Student: What is the target, and where does the binder sit on it?

Tutor: It is an XRE family transcriptional regulator. The binder, a nanobody, is modelled against its N-terminal loop, some neighbouring helical surface and a strand near its C-terminus. All structures and effects on binding here are computed estimates, untested by experiment.

Student: The target sequence is: MSEPEQLSLGAVIRDARKERGWSQTALGEKSGVSRPTIARVESDSDVTTATLAKIAEALGLTLELKGRG

The starting nanobody is: QVQLVETGGGLVQPGGSLRLSCTASGFTVGKNPMHWVRQAPGKGLEWLSGIFGGDGFAFYADSVKGRFTISRDNAKNTLYLQMNSLQPDDTAVYFCAKGRMSANSDEGAYWGQGTQVTVSS

Predicted complex (target, then binder):
């Protein structure tokens, strides 16, 4: 586990990918998302919730949509 | 200045439940990525869950999915972790953390002091 100083959404995704030993290209293939889009997500660029859901499923992460309570 | 204060830890029997609270000051919980992370005795830090975005969406590590629920109350500027079906290997210090808004931010992540959760019969 890397140092916890980077707790952005992109950092969480990158760390999960690296824990599995996957390249960005491999995550792209497993998630159905292009490698450039993987790179954008990991640098905290804006992407759609649909894209995040595909990536989460490939990484074995659970994504939950929370409404305003 | 940014402060995070975790409360709600304690001793609980296996199968039990706890709700952790994290009260923030110096920033708005609803406008920042917020996370729960834990450190078990003799182990490194383990990321558990994060909540993001204005409407809120949450991610969970596989080890806690279905058992833990992250939530926030923006009016109270407070983050929560509802923990159910606790087992001895959930014993750890639990930290609330404010994450970075993006890779382009020059602010670092901020951590609370943590709250101890002990699951033992």
């Amino acid at each position: 586990m890397s140092e916890p100083e980077q707790l952005s959404l992109g950092a969480v995704i990158r760390d999960a990918r690296k824990e599995r030993g996957w390249s960005q290209t491999a995550l792209g293939e497993k998630s159905g998302v292009s490698r450039p889009t993987i790179a954008r997500v990991e640098s905290d660029s804006d992407v759609t919730t649909a894209t995040l859901a595909k990536i989460a499923e490939a990484l074995g992460l659970t994504l939950e949509l929370k409404g305003r309570g | 200045q940014v402060q995070l204060v975790e409360t709600g830890g304690g001793l609980v029997q296996p199968g039990g439940s706890l709700r952790l609270s994290c009260t923030a000051s110096g920033f708005t919980v609803g406008k920042n990525p917020m996370h729960w992370v834990r450190q078990a005795p003799g182990k490194g830090l383990e990321w558990l869950s994060g909540i993001f975005g204005g409407d809120g969406f949450a991610f969970y590590a596989d080890s806690v999915k279905g058992r833990f629920t992250i939530s926030r109350d923006n009016a109270k500027n407070t983050l929560y972790l509802q923990m159910n079906s606790l087992q001895p290997d959930d014993t750890a210090v639990y930290f609330c953390a404010k994450g970075r808004m993006s890779a382009n931010s020059d602010e670092g992540a901020y951590w609370g002091q943590g709250t101890q959760v002990t699951v033992s019969s």

Numbering each chain sequentially, without an antibody scheme, what touches what?

Tutor: The binder's Gly56, Ala58 and Tyr60 form backbone hydrogen bonds with target Lys66, Glu64 and Thr62, respectively. Its CDR2 residues Phe52, Phe57 and Phe59 cover a hydrophobic patch around target Leu9 and Leu63. Its His35, Ala109 and Trp111 gather around target Leu7, and its Arg100 lies against target Gln6. Each design is compared with its parent, the best design so far.

Student: Is Phe52→Trp + Gly108→Ala worth pursuing for binding?

Tutor: No, it is predicted to bind far worse. In the parent, Phe52 rests on target Leu9 and Gly108 just grazes target Glu5. The variant cannot be placed reliably on the target. Both changes add bulk, so crowding is plausible, but either could be responsible.

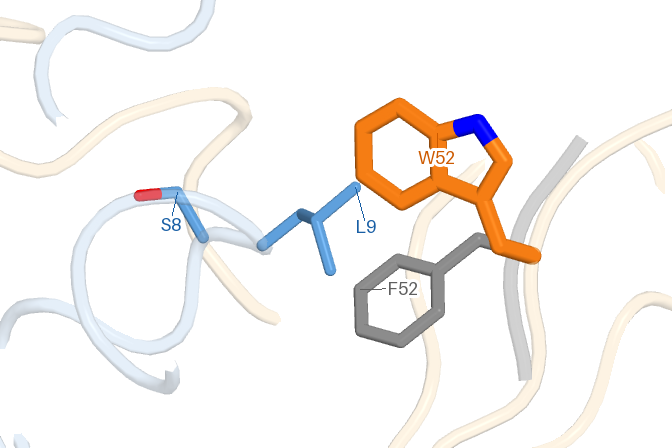
Phe52→Trp laid onto the parent's pose near target Ser8 and Leu9, with the old side chain gray, the new one orange and target residues blue. Throughout, dashed lines are the polar contacts of just the one model drawn; the discussion ignores those that don't recur across predictions.

Student: In the model, does His35→Tyr tighten or loosen the complex?

Tutor: It loosens the modelled complex greatly. The binder's His35, in CDR1, both lies against target Leu7 and hydrogen-bonds to its backbone. With tyrosine, no dependable arrangement emerges. The longer side chain probably cannot fit the same space and reproduce that bond.

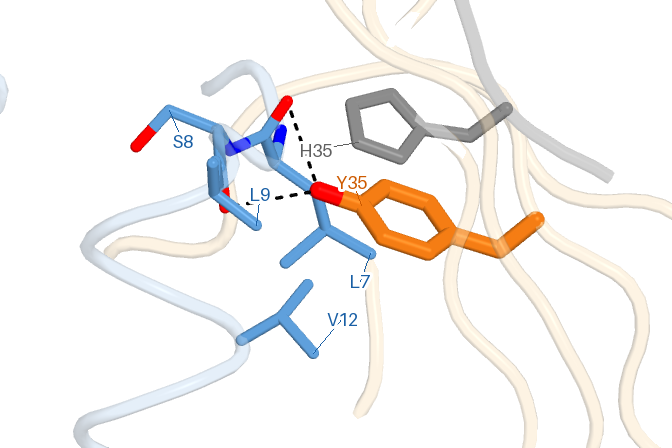
His35→Tyr beside target Leu7, Ser8, Leu9 and Val12.

Student: Does Pro33→Asn reduce the binder's affinity?

Tutor: Yes, predicted affinity falls sharply. Pro33 in CDR1 only brushes target Leu7, and the variant's position is uncertain, so contacts explain little. Proline restricts the backbone and may hold this loop in a useful shape.

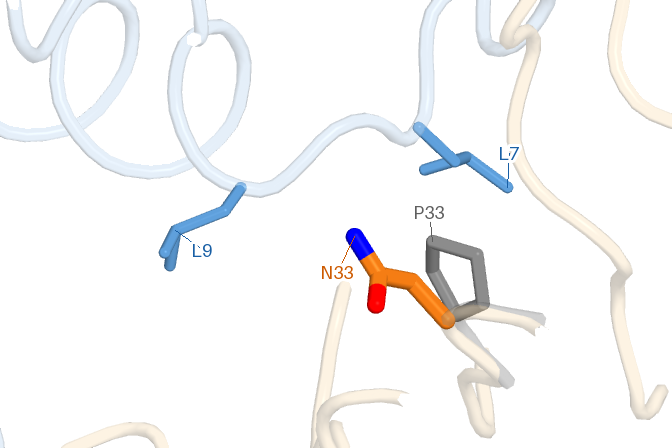
Pro33→Asn laid onto the parent's pose, with target Leu7 and Leu9.

Student: Does Asp55→Glu + Phe59→Met strengthen binding?

Tutor: Yes, predicted binding is much stronger, and this becomes the parent. Binder position 55 stays peripheral: aspartate skims target Lys66, Gly67 and Arg68, glutamate only Gly67. Binder Met59 keeps the ring's contacts with target Ala56, Leu61 and Leu63 but gives up Leu9, while binder Trp111 loses target Pro4. Flexible methionine may fit this hydrophobic surface more comfortably than a rigid ring, though neither change is tested alone.

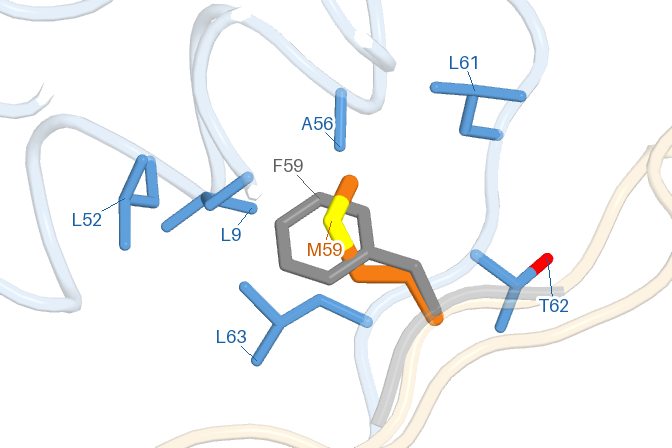
Phe59→Met among target Leu9, Ala56, Leu61 and Leu63.

Student: Is Ser102→Thr worth pursuing?

Tutor: No, it is expected to bind worse. In CDR3, Ser102 hardly reaches target Asp44, whereas threonine presses against it, and binder Leu45 gains contact with target Pro4. Added contact need not help: a methyl group beside a carboxylate may displace water without compensating for it.

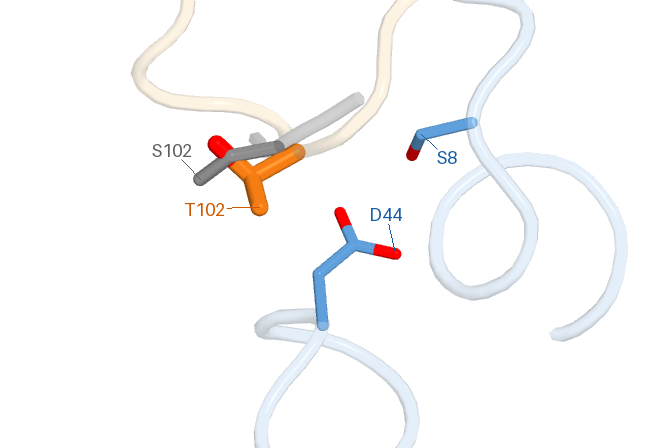
Ser102→Thr near target Ser8 and Asp44.

Student: Does Gly99→Ser + Arg100→Asn tighten or loosen the complex?

Tutor: The computed complex is much looser. Binder Ser99 adds a hydrogen bond to the backbone of target Leu7, which glycine scarcely meets. But the parent's Arg100 holds target Gln6 through packing and hydrogen bonds, including a backbone pairing, and asparagine keeps no lasting contact. Binder Trp111 also regains target Pro4, while binder Lys65 leaves target Thr62. Losing the hold on Gln6 may outweigh the new bond, or serine may itself be harmful.

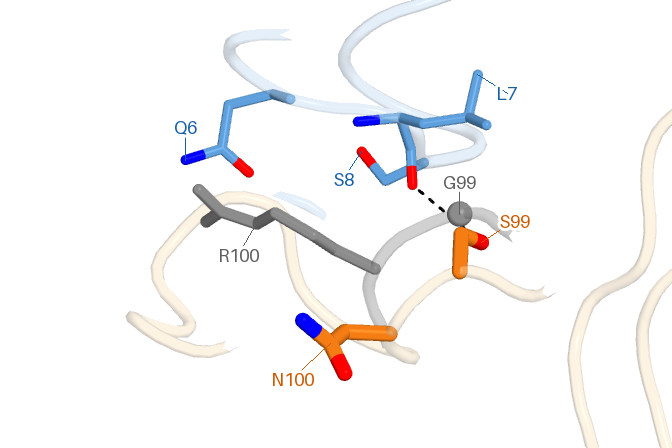
Gly99→Ser + Arg100→Asn alongside target Gln6, Leu7 and Ser8.

Student: Does Ala58→Gly + Gly99→Pro reduce affinity?

Tutor: Yes, the predicted drop is large, with no trustworthy placement of the binder. The parent's Ala58 pairs with the backbone of target Glu64 and touches target Lys66, while its Gly99 sits at the edge of target Gln6 and Leu7. Glycine could slacken the paired strand, and proline could distort CDR3; their effects cannot be separated here.

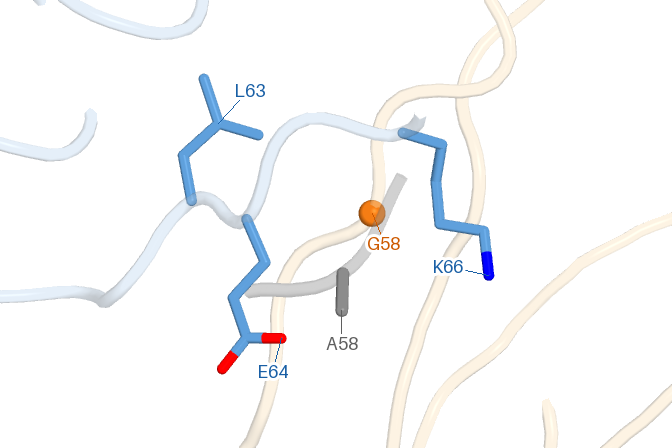
Ala58→Gly beside target Leu63, Glu64 and Lys66.

Student: Does Ala109→Val strengthen binding?

Tutor: Yes, it strengthens predicted binding and is carried forward. In the parent, Ala109 packs only against target Leu7; valine reaches Gln6 as well, and binder Ser102 settles against target Asp44. The branched hydrocarbon side chain seems to fill spare room along the target's N-terminal loop.

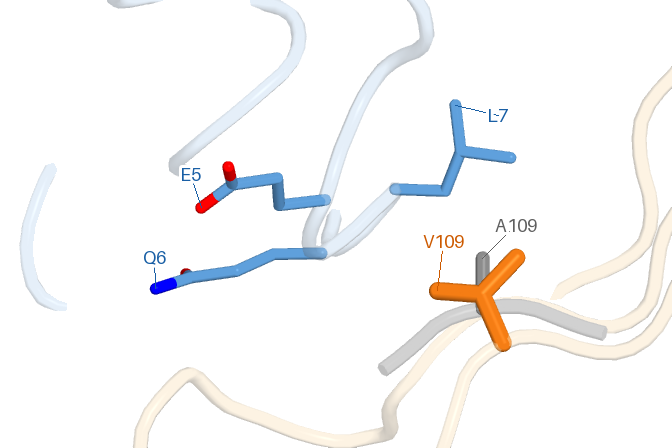
Ala109→Val with target Glu5, Gln6 and Leu7.

Student: Is Gly56→Asp + Met59→Phe worth taking further?

Tutor: No, it binds worse in the model. The parent's Gly56 makes backbone hydrogen bonds to target Lys66 and Gly67, and aspartate keeps only the former. Binder Phe59 touches target Leu9, Ala56 and Leu63, where this parent's methionine touches just Ala56, yet binder Val109 loses target Leu7. The result fits a preference for methionine, but aspartate could also be the cause.

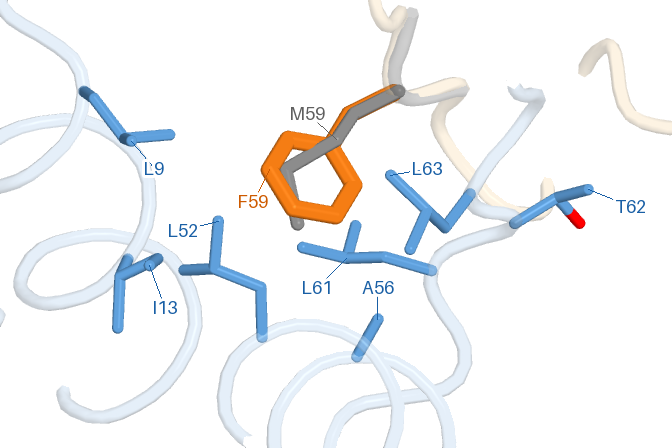
Met59→Phe among target Leu9, Ala56, Leu61 and Leu63.

Student: Does Gly56→Ala tighten or loosen the complex?

Tutor: Neither; the modelled complex is about as tight, and the parent stays. Alanine keeps the backbone bond to target Lys66 and drops the one to Gly67, while binder Met59 picks up target Leu63. A methyl group appears tolerable here, and the Gly67 bond dispensable.

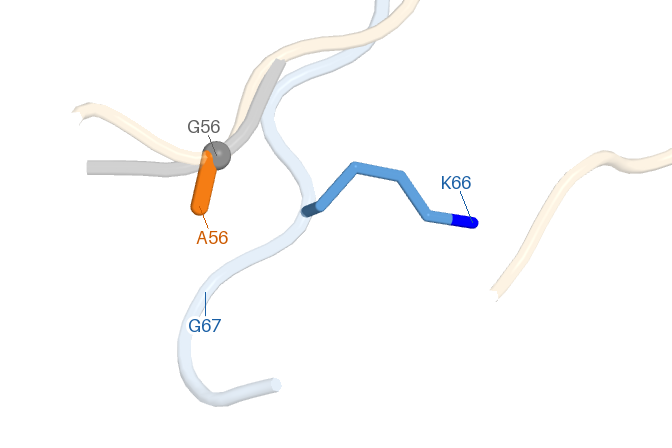
Gly56→Ala next to target Lys66 and Gly67.

Student: Does Ala58→Arg + Val109→Thr reduce affinity?

Tutor: Yes, computed affinity decreases greatly. Binder Arg58 keeps the backbone bond to target Glu64 and adds a salt bridge to it, but stops packing against Lys66. Binder Thr109 trades contact with target Gln6 for a hydrogen bond to the Leu7 backbone. The binder's Met59, Arg100 and Ala103 gain contacts too, but its His35 loses the bond to target Leu7, and its Ile51 and Gly56 release target Lys66. The new polar interactions may come at the expense of better ones.

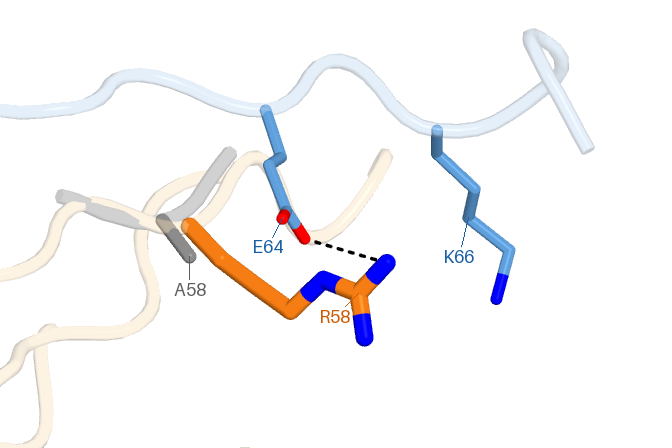
Ala58→Arg with target Glu64 and Lys66.

Student: Does Gly99→Ala strengthen binding?

Tutor: No, predicted binding gets far weaker, and the model finds no convincing complex. Binder Gly99 makes only glancing contact with target Gln6 and Leu7. Since a mere methyl group is so costly, the position probably lacks room or needs a backbone conformation that favors glycine.

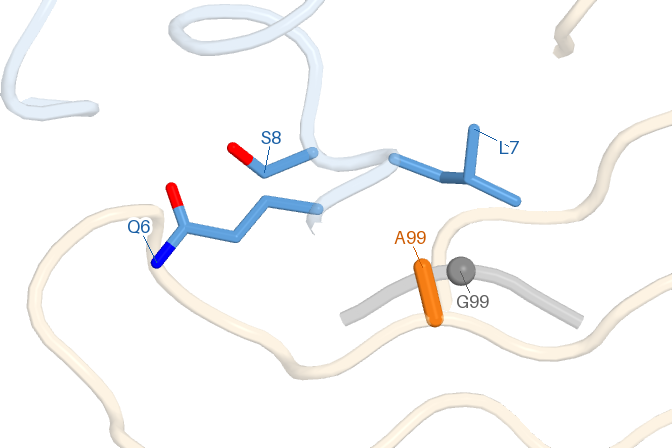
Gly99→Ala near target Gln6, Leu7 and Ser8.

Student: Is Gly99→Thr worth pursuing for binding?

Tutor: No, it too is predicted to bind far worse. Threonine offers a hydroxyl where glycine skirts target Gln6 and Leu7, but no reliable binding geometry results. Serine, proline, alanine and threonine all appear in much poorer designs, the latter two alone, which suggests that any side chain here is unwelcome.

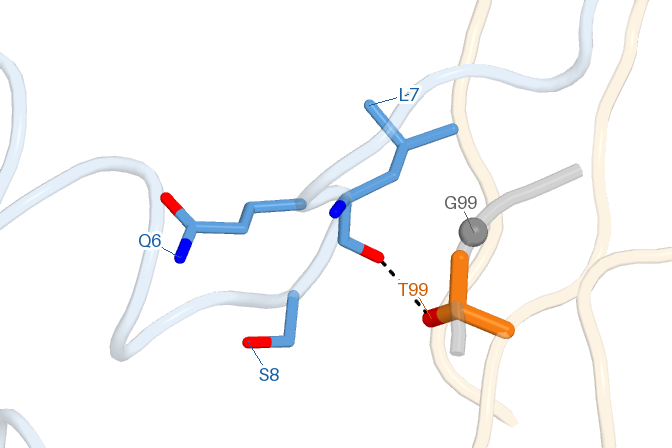
Gly99→Thr near target Gln6, Leu7 and Ser8.

Student: Does His35→Met + Ala58→Arg tighten or loosen the complex?

Tutor: It loosens the modelled complex severely, leaving the new contacts uncertain. Methionine cannot replace histidine's hydrogen bond to target Leu7, and arginine puts a long, positive side chain where alanine meets the likewise positive target Lys66. Either could account for the loss.

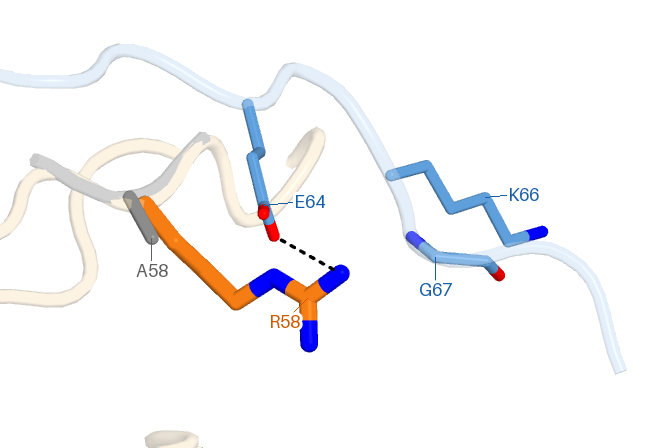
Ala58→Arg beside target Glu64, Lys66 and Gly67.

Student: Does Val109→Pro reduce affinity?

Tutor: No, predicted affinity seems steady, and the parent keeps valine. Valine lies against target Gln6 and Leu7, whereas proline lies against Glu5 and Gln6. Both are compact and nonpolar, so one patch of packing apparently substitutes for another.

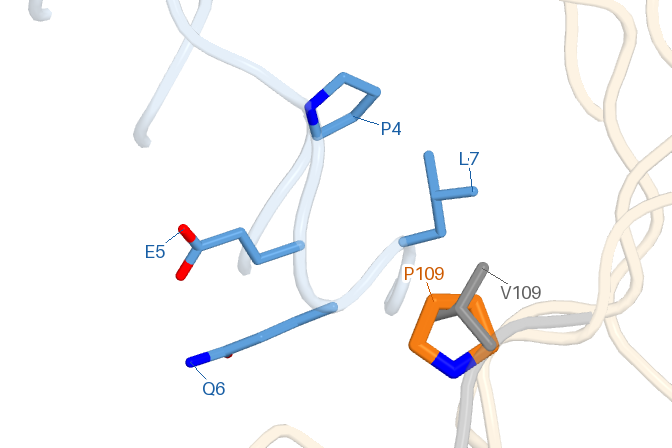
Val109→Pro along target Pro4, Glu5, Gln6 and Leu7.

Student: Does Arg100→Tyr strengthen binding?

Tutor: No, binding is expected to be much weaker. The parent's Arg100 runs along target Gln6 and pairs with its backbone; the tyrosine variant has no well-defined position on the target. A stiff ring may be unable to follow the path of arginine's long, flexible chain, much as asparagine may be too short. Loss of the charge could matter too.

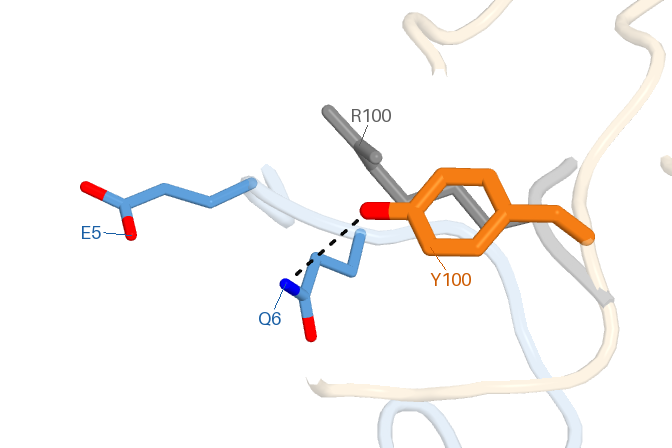
Arg100→Tyr with target Glu5 and Gln6.

Student: Is Glu55→Tyr worth pursuing?

Tutor: No, its computed binding is worse. Binder Glu55 lightly touches target Gly67 and Arg68, tyrosine finds no consistent partner, and binder Val109 loses target Leu7. A negative charge near target Arg68 may help, though such faint contacts do not settle the reason.

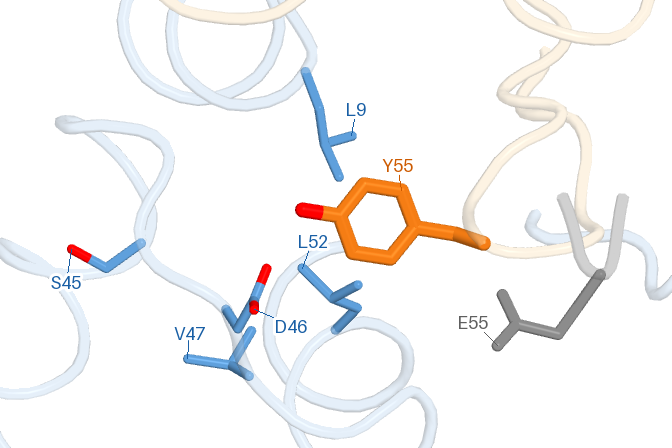
Glu55→Tyr, with the parent laid onto the new pose, and target Leu9, Ser45, Asp46, Val47 and Leu52.

Student: On the current parent, does His35→Tyr tighten or loosen the complex?

Tutor: It again loosens the modelled complex greatly. Histidine still packs against target Leu7 and bonds to its backbone, and tyrosine again leaves the binder without a credible placement. The gains elsewhere apparently do not compensate for a larger ring here.

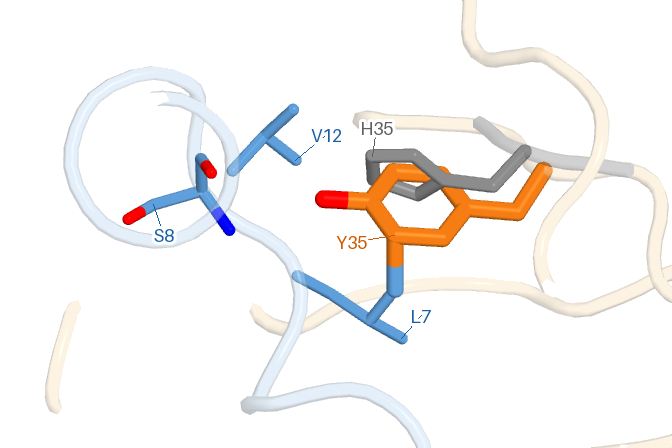
His35→Tyr beside target Leu7, Ser8 and Val12.

Student: Does Met101→Gln reduce affinity?

Tutor: No, predicted affinity increases greatly, and this becomes the parent. The residue's own contacts do not explain it: methionine grazes target Ser8 and Asp44, glutamine only Asp44. Elsewhere, binder Val37, Phe57 and Met59 gain packing against target Met1, Thr49 and Leu63, respectively. Binder His35 loses its bond to target Leu7, binder Arg100 its backbone bond to target Gln6, and binder Ser102 its packing against target Asp44. A polar side chain may suit this edge of CDR3 and let the interface resettle.

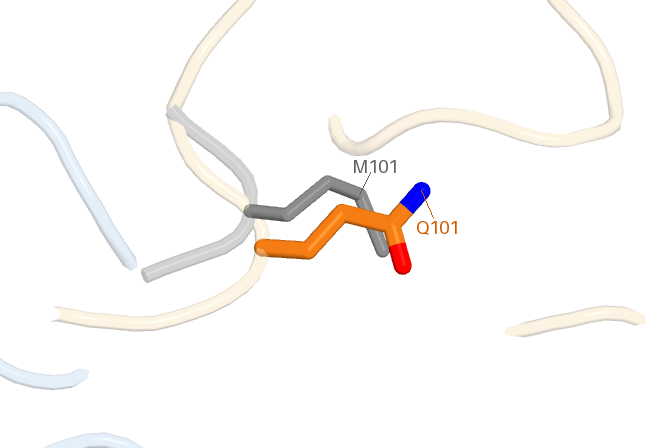
Met101→Gln, with no target residue close enough to be drawn.

Student: Which design comes out best overall?

Tutor: The one carrying Asp55→Glu + Phe59→Met + Met101→Gln + Ala109→Val. It is predicted to bind far better than the start, with a confidently modelled interface.

Its sequence is: QVQLVETGGGLVQPGGSLRLSCTASGFTVGKNPMHWVRQAPGKGLEWLSGIFGGEGFAMYADSVKGRFTISRDNAKNTLYLQMNSLQPDDTAVYFCAKGRQSANSDEGVYWGQGTQVTVSS

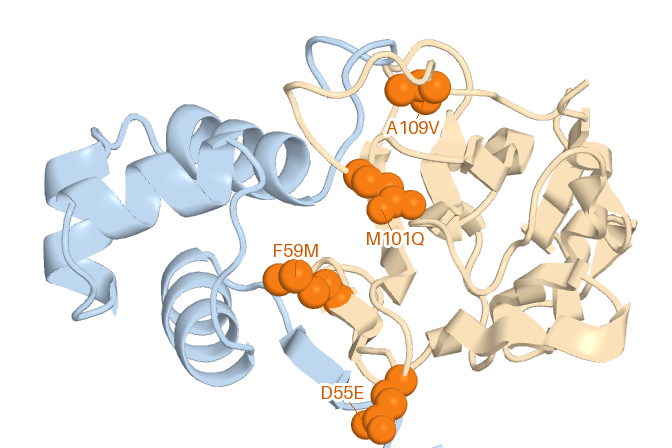
The whole final complex, with the target pale blue, the binder pale orange and the side chains that differ from the start as orange spheres.

Student: So what does this target want from a binder?

Tutor: Along the target's strand and the loop after it, the predictions favor backbone pairing through binder positions 56, 58 and 60, with glycine or alanine at 56 and alanine retained at 58. Beside these, hydrophobic binder residues Phe52, Phe57 and Met59 cover the patch around target Leu9 and Leu63. Methionine's advantage is seen only alongside other changes, and glutamate is preferred to tyrosine at 55.

At the target's N-terminal loop, they favor binder His35 against target Leu7, probably for its fit as well as its hydrogen bond, which the best design lacks. They also favor glycine at 99, arginine at 100 against target Gln6, glutamine at 101, serine over threonine at 102, and a compact nonpolar valine or proline at 109.

They argue against any side chain at 99, tyrosine at 35 or 100, and asparagine in place of binder Pro33. They also warn against trusting a new salt bridge or hydrogen bond without checking which existing contacts disappear with it.